Target, the tRNA threonylcarbamoyladenosine biosynthesis protein TsaE from Bacteroidota: MKIIPIASLRDIDQAAESFLEAMGEARVIAFSGEMGAGKTTFIQAICRKMGVTAEVNSPTFSLVNQYFTPEGHSIFHFDLYRIEDPAELFDMGYEEYFFSGEYCFIEWPEKASHLIPDEALRVEIVVAENESREIQFQPTVSTKN

Starting design, a 63-residue minibinder: PSDFYSPEEADELFAFYREAVAVVRRYGGREAVKRYRRRFRDAYRAGLSLEEVQRDFRRFLRQ

The site on TsaE is mostly helical. It combines a hydrophobic patch (Phe90, Tyr94, Phe99 and Leu115, with His114 alongside) with many acidic residues (Asp85, Glu88, Asp91, Glu95, Glu96 and Asp118). The binder meets it with two helices, initially using Asp11, Phe14, Tyr17, Arg18 and Arg25 on the first, and Arg37, Phe40, Arg41, Tyr44 and Arg45 on the second.

Every structure and binding outcome here is a computed prediction, and nothing has been measured. Each trial makes replacements in the template, meaning the best design so far, and is compared with it.

Trial 1 is Asp11Lys + Phe14Thr, both on the first helix. Asp11 hydrogen-bonds to target His114, and Phe14 rests against target Phe90, His114 and Leu115. The variant is predicted to bind much more tightly and becomes the template. Lys11 forms a salt bridge with target Asp118, while Thr14 still touches target Phe90 and Leu115. Binder Ala10 now reaches target His114, and binder Tyr17 hydrogen-bonds to the backbone of target Phe90. A better charge match, a smaller side chain that lets the helix settle, or both could be responsible.

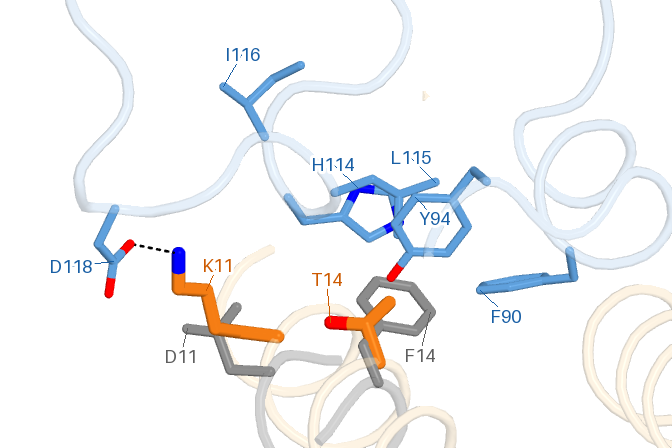
Phe14Thr and Asp11Lys near target Phe90, His114, Leu115 and Asp118, with old side chains gray, new ones orange and target residues blue. Only one of the repeated predictions is pictured each time, with dashes for its possible hydrogen bonds; only those that persist from model to model count as bonds in the text.

Trial 2 is Tyr17Met + Arg37His + Arg41Ile. Tyr17 lies against target Phe90, Tyr94 and Glu95. Arg37 forms salt bridges with target Glu95 and Glu96, and Arg41 with target Asp91. Predicted binding is far weaker, and the template stays. The binder cannot be placed reliably, plausibly because it loses an aromatic ring along with charges that pair with the acidic surface.

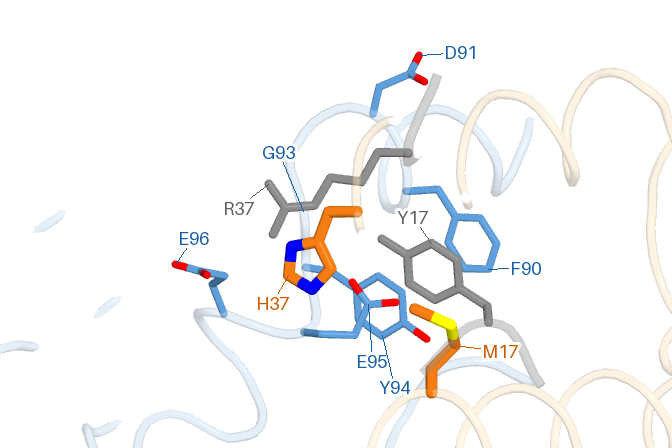
Arg37His and Tyr17Met beside target Phe90, Tyr94, Glu95 and Glu96.

Trial 3, Ala10Thr + Arg45Ala, alters both helices. Ala10 touches target His114, while Arg45 pairs with target Asp85 and leans on target Ala87. This design is predicted to bind much more weakly and is dropped. Thr10 keeps its contact, but Ala45 hardly reaches either former partner, so the missing salt bridge is the likelier cause.

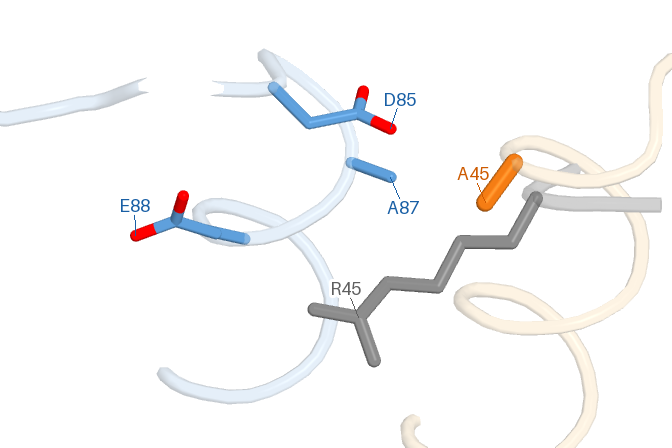
Arg45Ala with target Asp85, Ala87 and Glu88.

Trial 4 is Thr14Val + Glu19Phe. Thr14 sits against target Phe90 and Leu115, and Glu19, on the same helix, has no lasting contact with the target. The pair is predicted to bind more tightly and is carried forward. Val14 has the same partners as threonine, and Phe19 stays off the interface. Trading a hydroxyl for a methyl may suit the hydrophobic patch, although removing a negative charge could also help against an acidic site.

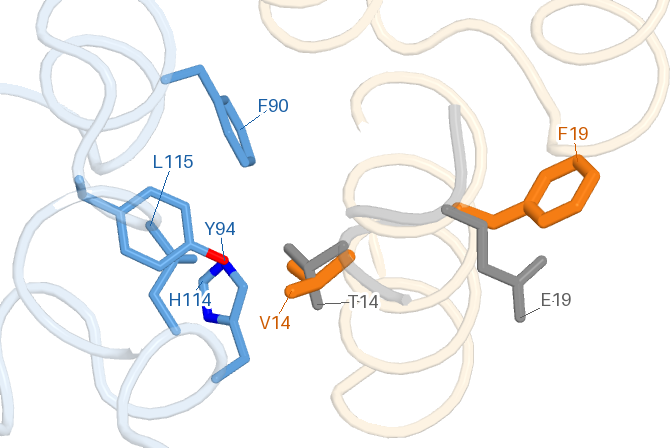
Thr14Val and Glu19Phe, shown with target Phe90, Tyr94, His114 and Leu115.

Trial 5 combines Lys11Arg + Tyr44Glu + Arg45Met. In this template Lys11 only grazes target His114 and Asp118. Tyr44 touches target Phe90 and hydrogen-bonds to target His114, and Arg45 pairs with target Asp85. The result is predicted to bind far more weakly and is not kept. No dependable pose emerges. Swapping a ring for an acid while removing a positive charge probably costs both packing and attraction.

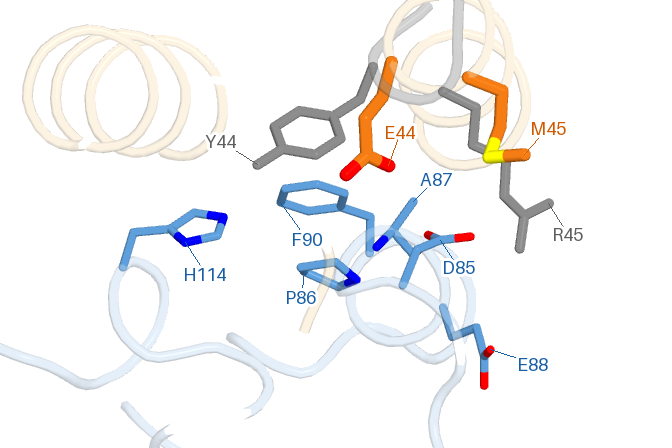
Tyr44Glu and Arg45Met overlaid on the template's pose, near target Asp85, Ala87, Phe90 and His114.

Trial 6 is Arg37Leu + Arg41Lys + Arg45Met, along the second helix. Arg37 pairs with target Glu95 and Glu96, Arg41 with target Asp91, and Arg45 with target Asp85. Much weaker binding is predicted, leaving the template unchanged. The binder's position becomes uncertain, which suggests that one lysine cannot stand in for the row of arginines.

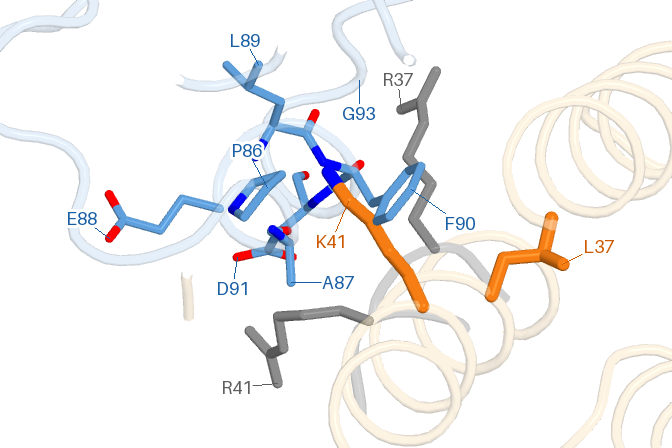
Arg37Leu and Arg41Lys overlaid on the template's pose, near target Ala87, Phe90, Asp91 and Gly93.

Trial 7 is Tyr17His + Phe40Trp + Arg41His. Tyr17 spans target Phe90, Tyr94 and Glu95, Phe40 touches target Phe90, and Arg41 pairs with target Asp91. The variant is predicted to bind more weakly and is set aside. His17 and Trp40 each touch only target Phe90, and His41 offers target Asp91 a hydrogen bond in place of the salt bridge. The shorter reach and largely neutral state of histidine may explain the loss.

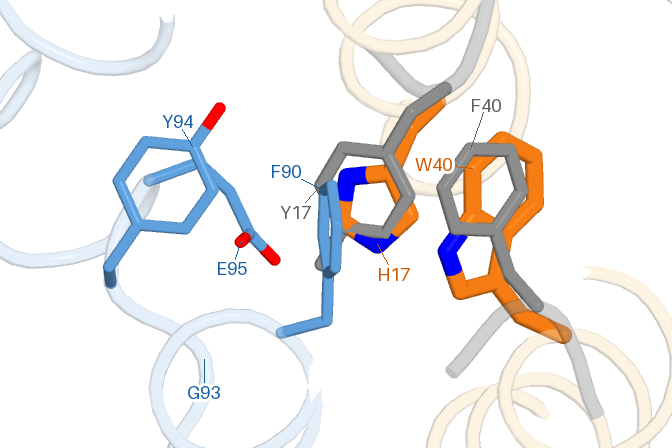
Tyr17His and Phe40Trp beside target Phe90, Tyr94 and Glu95.

Trial 8, Pro7Arg + Val24Leu + Gly28Arg, changes first-helix residues that have no stable contact with the target. This design is predicted to bind more tightly and takes over as the template. Arg7 lies against target His114 and pairs with target Asp118, despite the like charge of target Arg122 nearby. Leu24 and Arg28 make no lasting contact, and binder Val14, Tyr17 and Arg45 each lose some packing. The new salt bridge or the added positive charge may outweigh those losses.

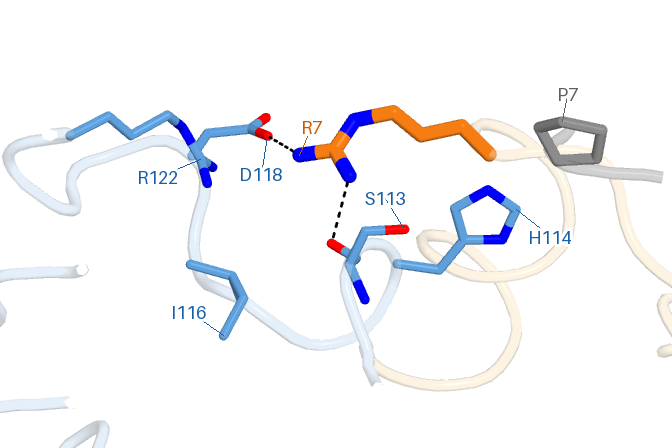
Pro7Arg with target His114, Asp118 and Arg122.

Trial 9 is Lys11Arg + Val14Phe. Lys11 forms a salt bridge with target Asp118, and Val14 touches target Phe90. The template stays, as the variant is predicted to bind much more weakly. Arg11 keeps the salt bridge and Phe14 adds contacts with target His114 and Leu115, but binder Tyr17 loses its hydrogen bond to the backbone of target Phe90. The bulky ring may change how the helix sits, so that more contact does not mean a better fit.

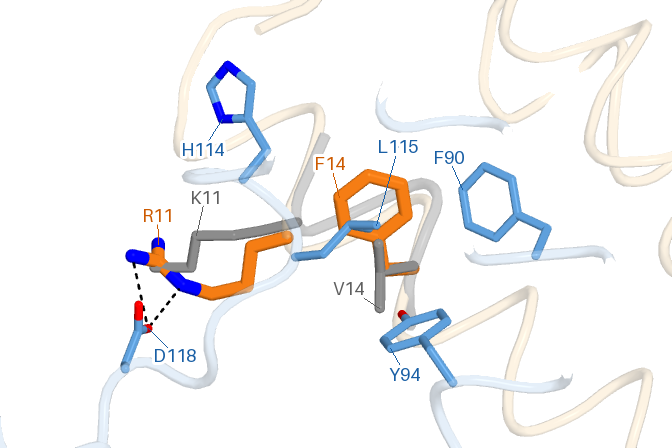
Val14Phe and Lys11Arg near target Phe90, His114, Leu115 and Asp118.

Trial 10 is Ser6Thr + Tyr17Trp. Ser6, in a loop, just brushes target His114. Tyr17 hydrogen-bonds to target Glu95 and the backbone of target Phe90. Binding is predicted to be weaker, and neither replacement is kept. Thr6 behaves like serine, while Trp17 covers target Phe90, Tyr94 and Glu95 without those hydrogen bonds. Although binder Val14 and Tyr44 gain some packing, the larger ring may fit less well.

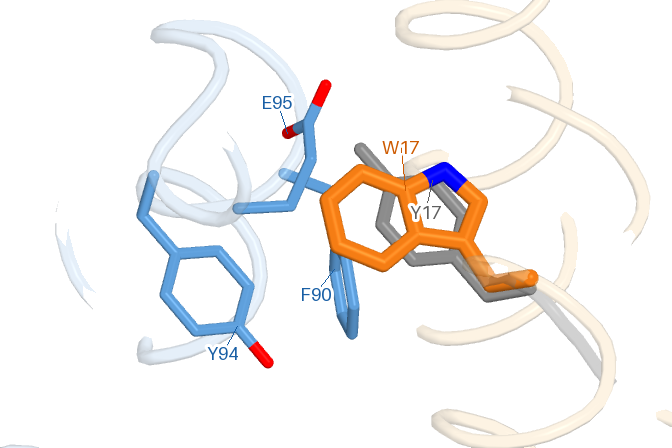
Tyr17Trp with target Phe90, Tyr94 and Glu95.

Trial 11 combines Val14Ala + Arg18Lys + Arg37Met. Val14 touches target Phe90, Arg18 rests on target Phe99, and Arg37 pairs with target Glu95 and Glu96. The combination is predicted to bind far more weakly and is discarded. It has no well-defined pose. Methionine's inability to form salt bridges is a plausible cause, though the replacements cannot be separated here.

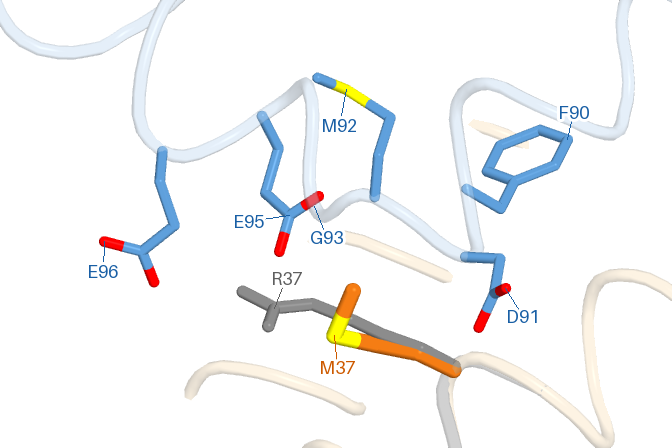
Arg37Met overlaid on the template's pose, near target Gly93, Glu95 and Glu96.

Trial 12 is Tyr5Phe + Lys11Leu + Arg37Lys. Loop residue Tyr5 skims target His114, Lys11 pairs with target Asp118, and Arg37 with target Glu95 and Glu96. The prediction is for much weaker binding, so the template stands. The binder's placement is unreliable. Leucine removes a charge, and lysine may not span neighboring glutamates as arginine's broad guanidinium group does.

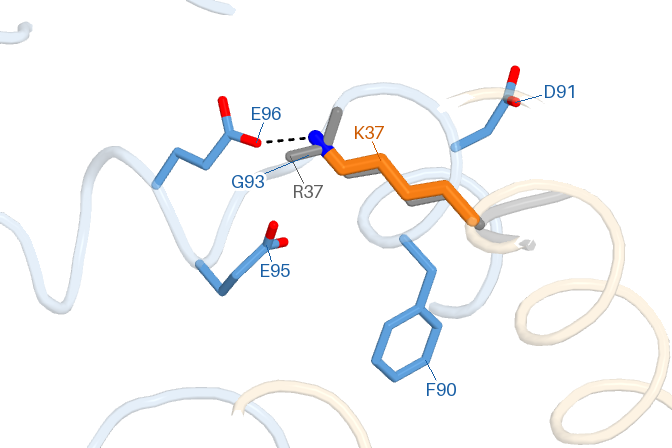
Arg37Lys with target Gly93, Glu95 and Glu96.

Trial 13, Arg7Pro + Lys11Asp + Val14Phe, returns these positions to their starting residues. Arg7 and Lys11 both pair with target Asp118, and Val14 touches target Phe90. This variant is predicted to bind far more weakly and is dropped. No convincing pose is found. The likely reasons are an acid where target Asp118 had positive partners and the renewed bulk at position 14.

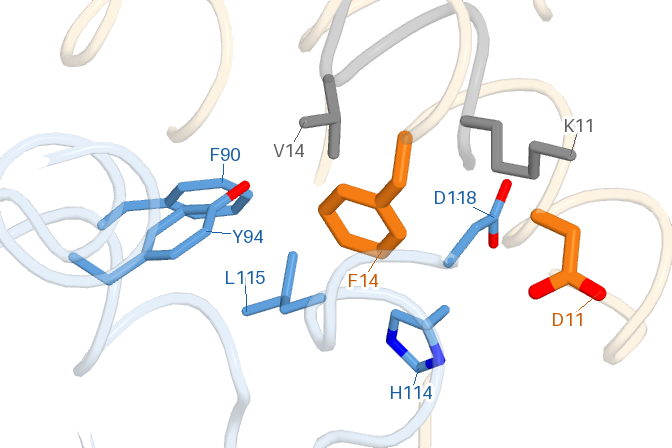
Val14Phe and Lys11Asp near target Phe90, His114, Leu115 and Asp118.

Trial 14 is Phe4Tyr + Val14Phe. Phe4 is a loop residue without lasting target contact, and Val14 touches target Phe90. Predicted binding is much weaker, and the template is retained. Tyr4 stays off the interface, which points to Phe14. As in trial 9, it touches target Phe90, His114 and Leu115, and binder Tyr17 loses its hydrogen bond to the target backbone. Extra packing by binder Tyr17, Arg18 and Arg25 apparently does not compensate.

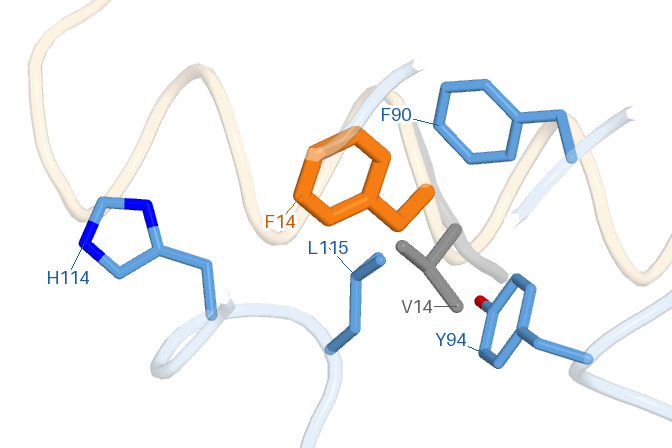
Val14Phe with target Phe90, Tyr94, His114 and Leu115.

Trial 15 is Val14Ala + Tyr17Phe + Ala46Arg. Val14 touches target Phe90, Tyr17 hydrogen-bonds to that residue's backbone and to target Glu95, and Ala46, on the second helix, has no stable target contact. The design is predicted to bind more tightly and becomes the template. Ala14 only brushes the hydrophobic patch, Phe17 lies against target Phe90, Tyr94 and Glu95, and Arg46 finds no steady partner. Binder Arg18 and Arg25 gain contact with target Glu95 and Glu96, respectively. The tyrosine hydroxyl thus appears dispensable here. Trimmed side chains may seat the helix better, and the added charge may contribute.

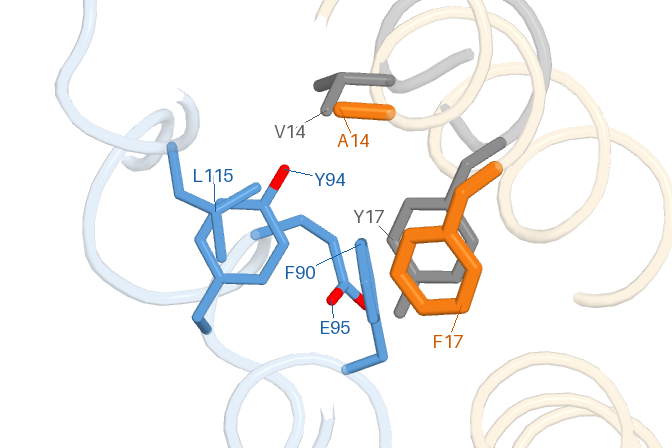
Tyr17Phe and Val14Ala beside target Phe90, Tyr94, Glu95 and Leu115.

Trial 16 is Arg18Trp + Tyr44His. Arg18 hydrogen-bonds to target Tyr94 and lies along target Glu95 and Phe99. Tyr44 touches target Ala87 and Phe90 and hydrogen-bonds to target His114. The pair is predicted to bind much more weakly and is not adopted. There is no trustworthy pose to inspect, but tryptophan may be too bulky or lack a useful charge, and histidine may fall short of tyrosine's partners.

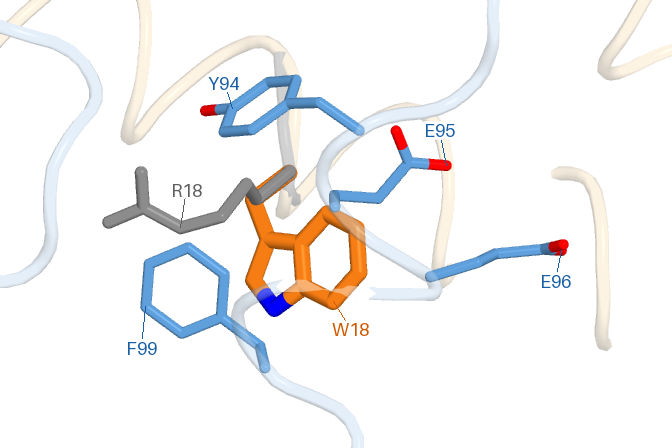
Arg18Trp overlaid on the template's pose, near target Tyr94, Glu95, Glu96 and Phe99.

Trial 17 is Arg37Leu + Arg41His. Arg37 pairs with target Glu95 and Glu96, and Arg41 now pairs with target Glu88 as well as Asp91. Far weaker binding is predicted, and the template holds. The binder takes a different pose, with both new residues against target Tyr81 and Arg82 and His41 hydrogen-bonded to target Asp79. The move suggests that these arginines help determine where the binder sits.

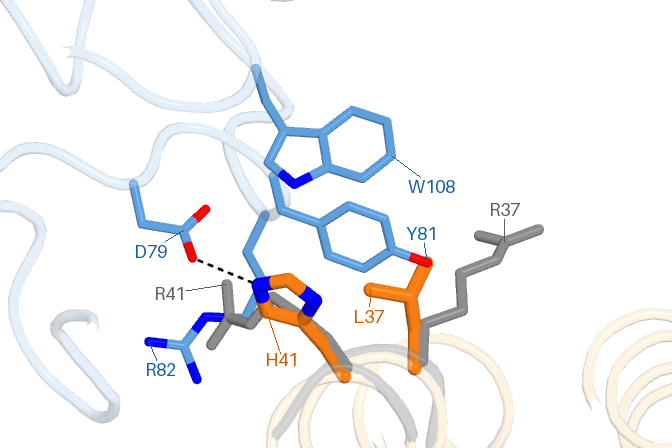
Arg41His and Arg37Leu in an overlay of template and variant, with target Asp79, Tyr81, Arg82 and Trp108.

Trial 18 is Arg37Glu + Arg45Tyr. Arg37 forms salt bridges with target Glu95 and Glu96, and Arg45 with target Asp85 and Glu88. The variant is predicted to bind much more weakly and is set aside. It settles into no clear position. Glu37 would probably repel the target's glutamates, and Tyr45 cannot replace an ion pair.

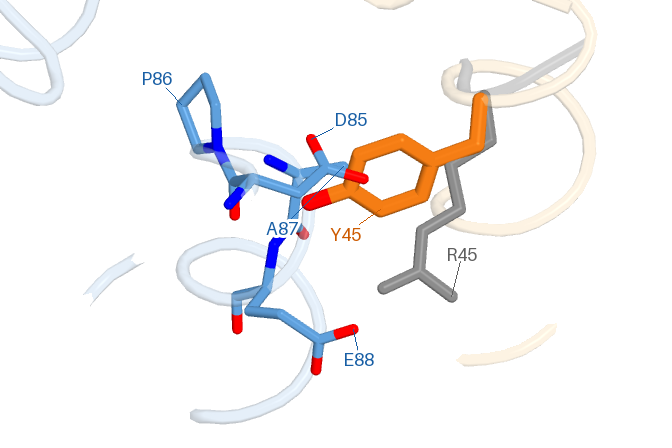
Arg45Tyr overlaid on the template's pose, near target Asp85, Ala87 and Glu88.

Trial 19 is Ala14Phe + Tyr44Glu. Ala14 makes only glancing contact with target Phe90, Tyr94 and Leu115, while Tyr44 meets target Ala87, Phe90 and His114. This design is predicted to bind far more weakly and is not kept. The binder relocates, with both new residues against target Met35 and Glu44 hydrogen-bonded to the backbone of target Gly36. Added bulk and a negative charge probably make the original site a poor match.

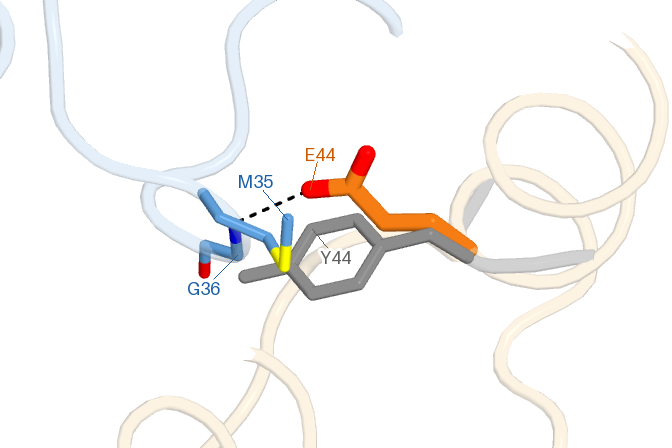
Tyr44Glu in an overlay of template and variant, with target Met35 and Gly36.

The best design overall comes from trial 15 and carries Pro7Arg + Asp11Lys + Phe14Ala + Tyr17Phe + Glu19Phe + Val24Leu + Gly28Arg + Ala46Arg. It is predicted to bind much more tightly than the starting design, and its interface is modelled with confidence.

Final design: PSDFYSREEAKELAAFFRFAVAVLRRYRGREAVKRYRRRFRDAYRRGLSLEEVQRDFRRFLRQ

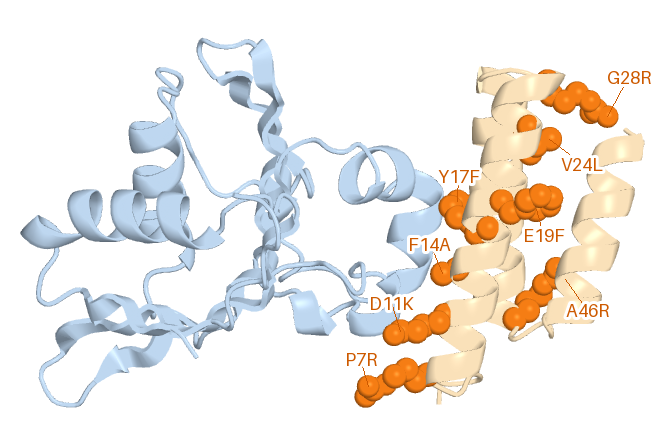
The whole final complex, with the target pale blue, the binder pale orange and side chains that differ from the start as orange spheres.

The predictions favor a binder that surrounds target Phe90 with aromatic rings and meets the nearby acids with positive charges. The rings are binder Phe17, Phe40 and Tyr44, the last also hydrogen-bonding to target His114. Position 17 does best with phenylalanine or tyrosine, and position 14 with a small side chain such as alanine or valine.

On the second helix, the favored pattern is Arg37 facing target Glu95 and Glu96, Arg41 facing target Glu88 and Asp91, and Arg45 facing target Asp85 and Glu88. On the first, it is Lys11 at target Asp118, Arg18 along target Tyr94, Glu95 and Phe99, and Arg25 at target Glu95 and Glu96. Binder Ala10 and Val21 add packing against target His114 and Glu95, respectively. Arginines at binder positions 7, 28 and 46 accompany predicted gains, though none is a steady contact in the final complex.

The predictions argue against phenylalanine at binder position 14, acids at 11, 37 or 44, and giving up the arginines at 37, 41 or 45, even where lysine keeps the charge. Every trial changes several residues together, so these preferences are inferences, and the best supported are those that recur: keeping Arg37 and keeping position 14 small.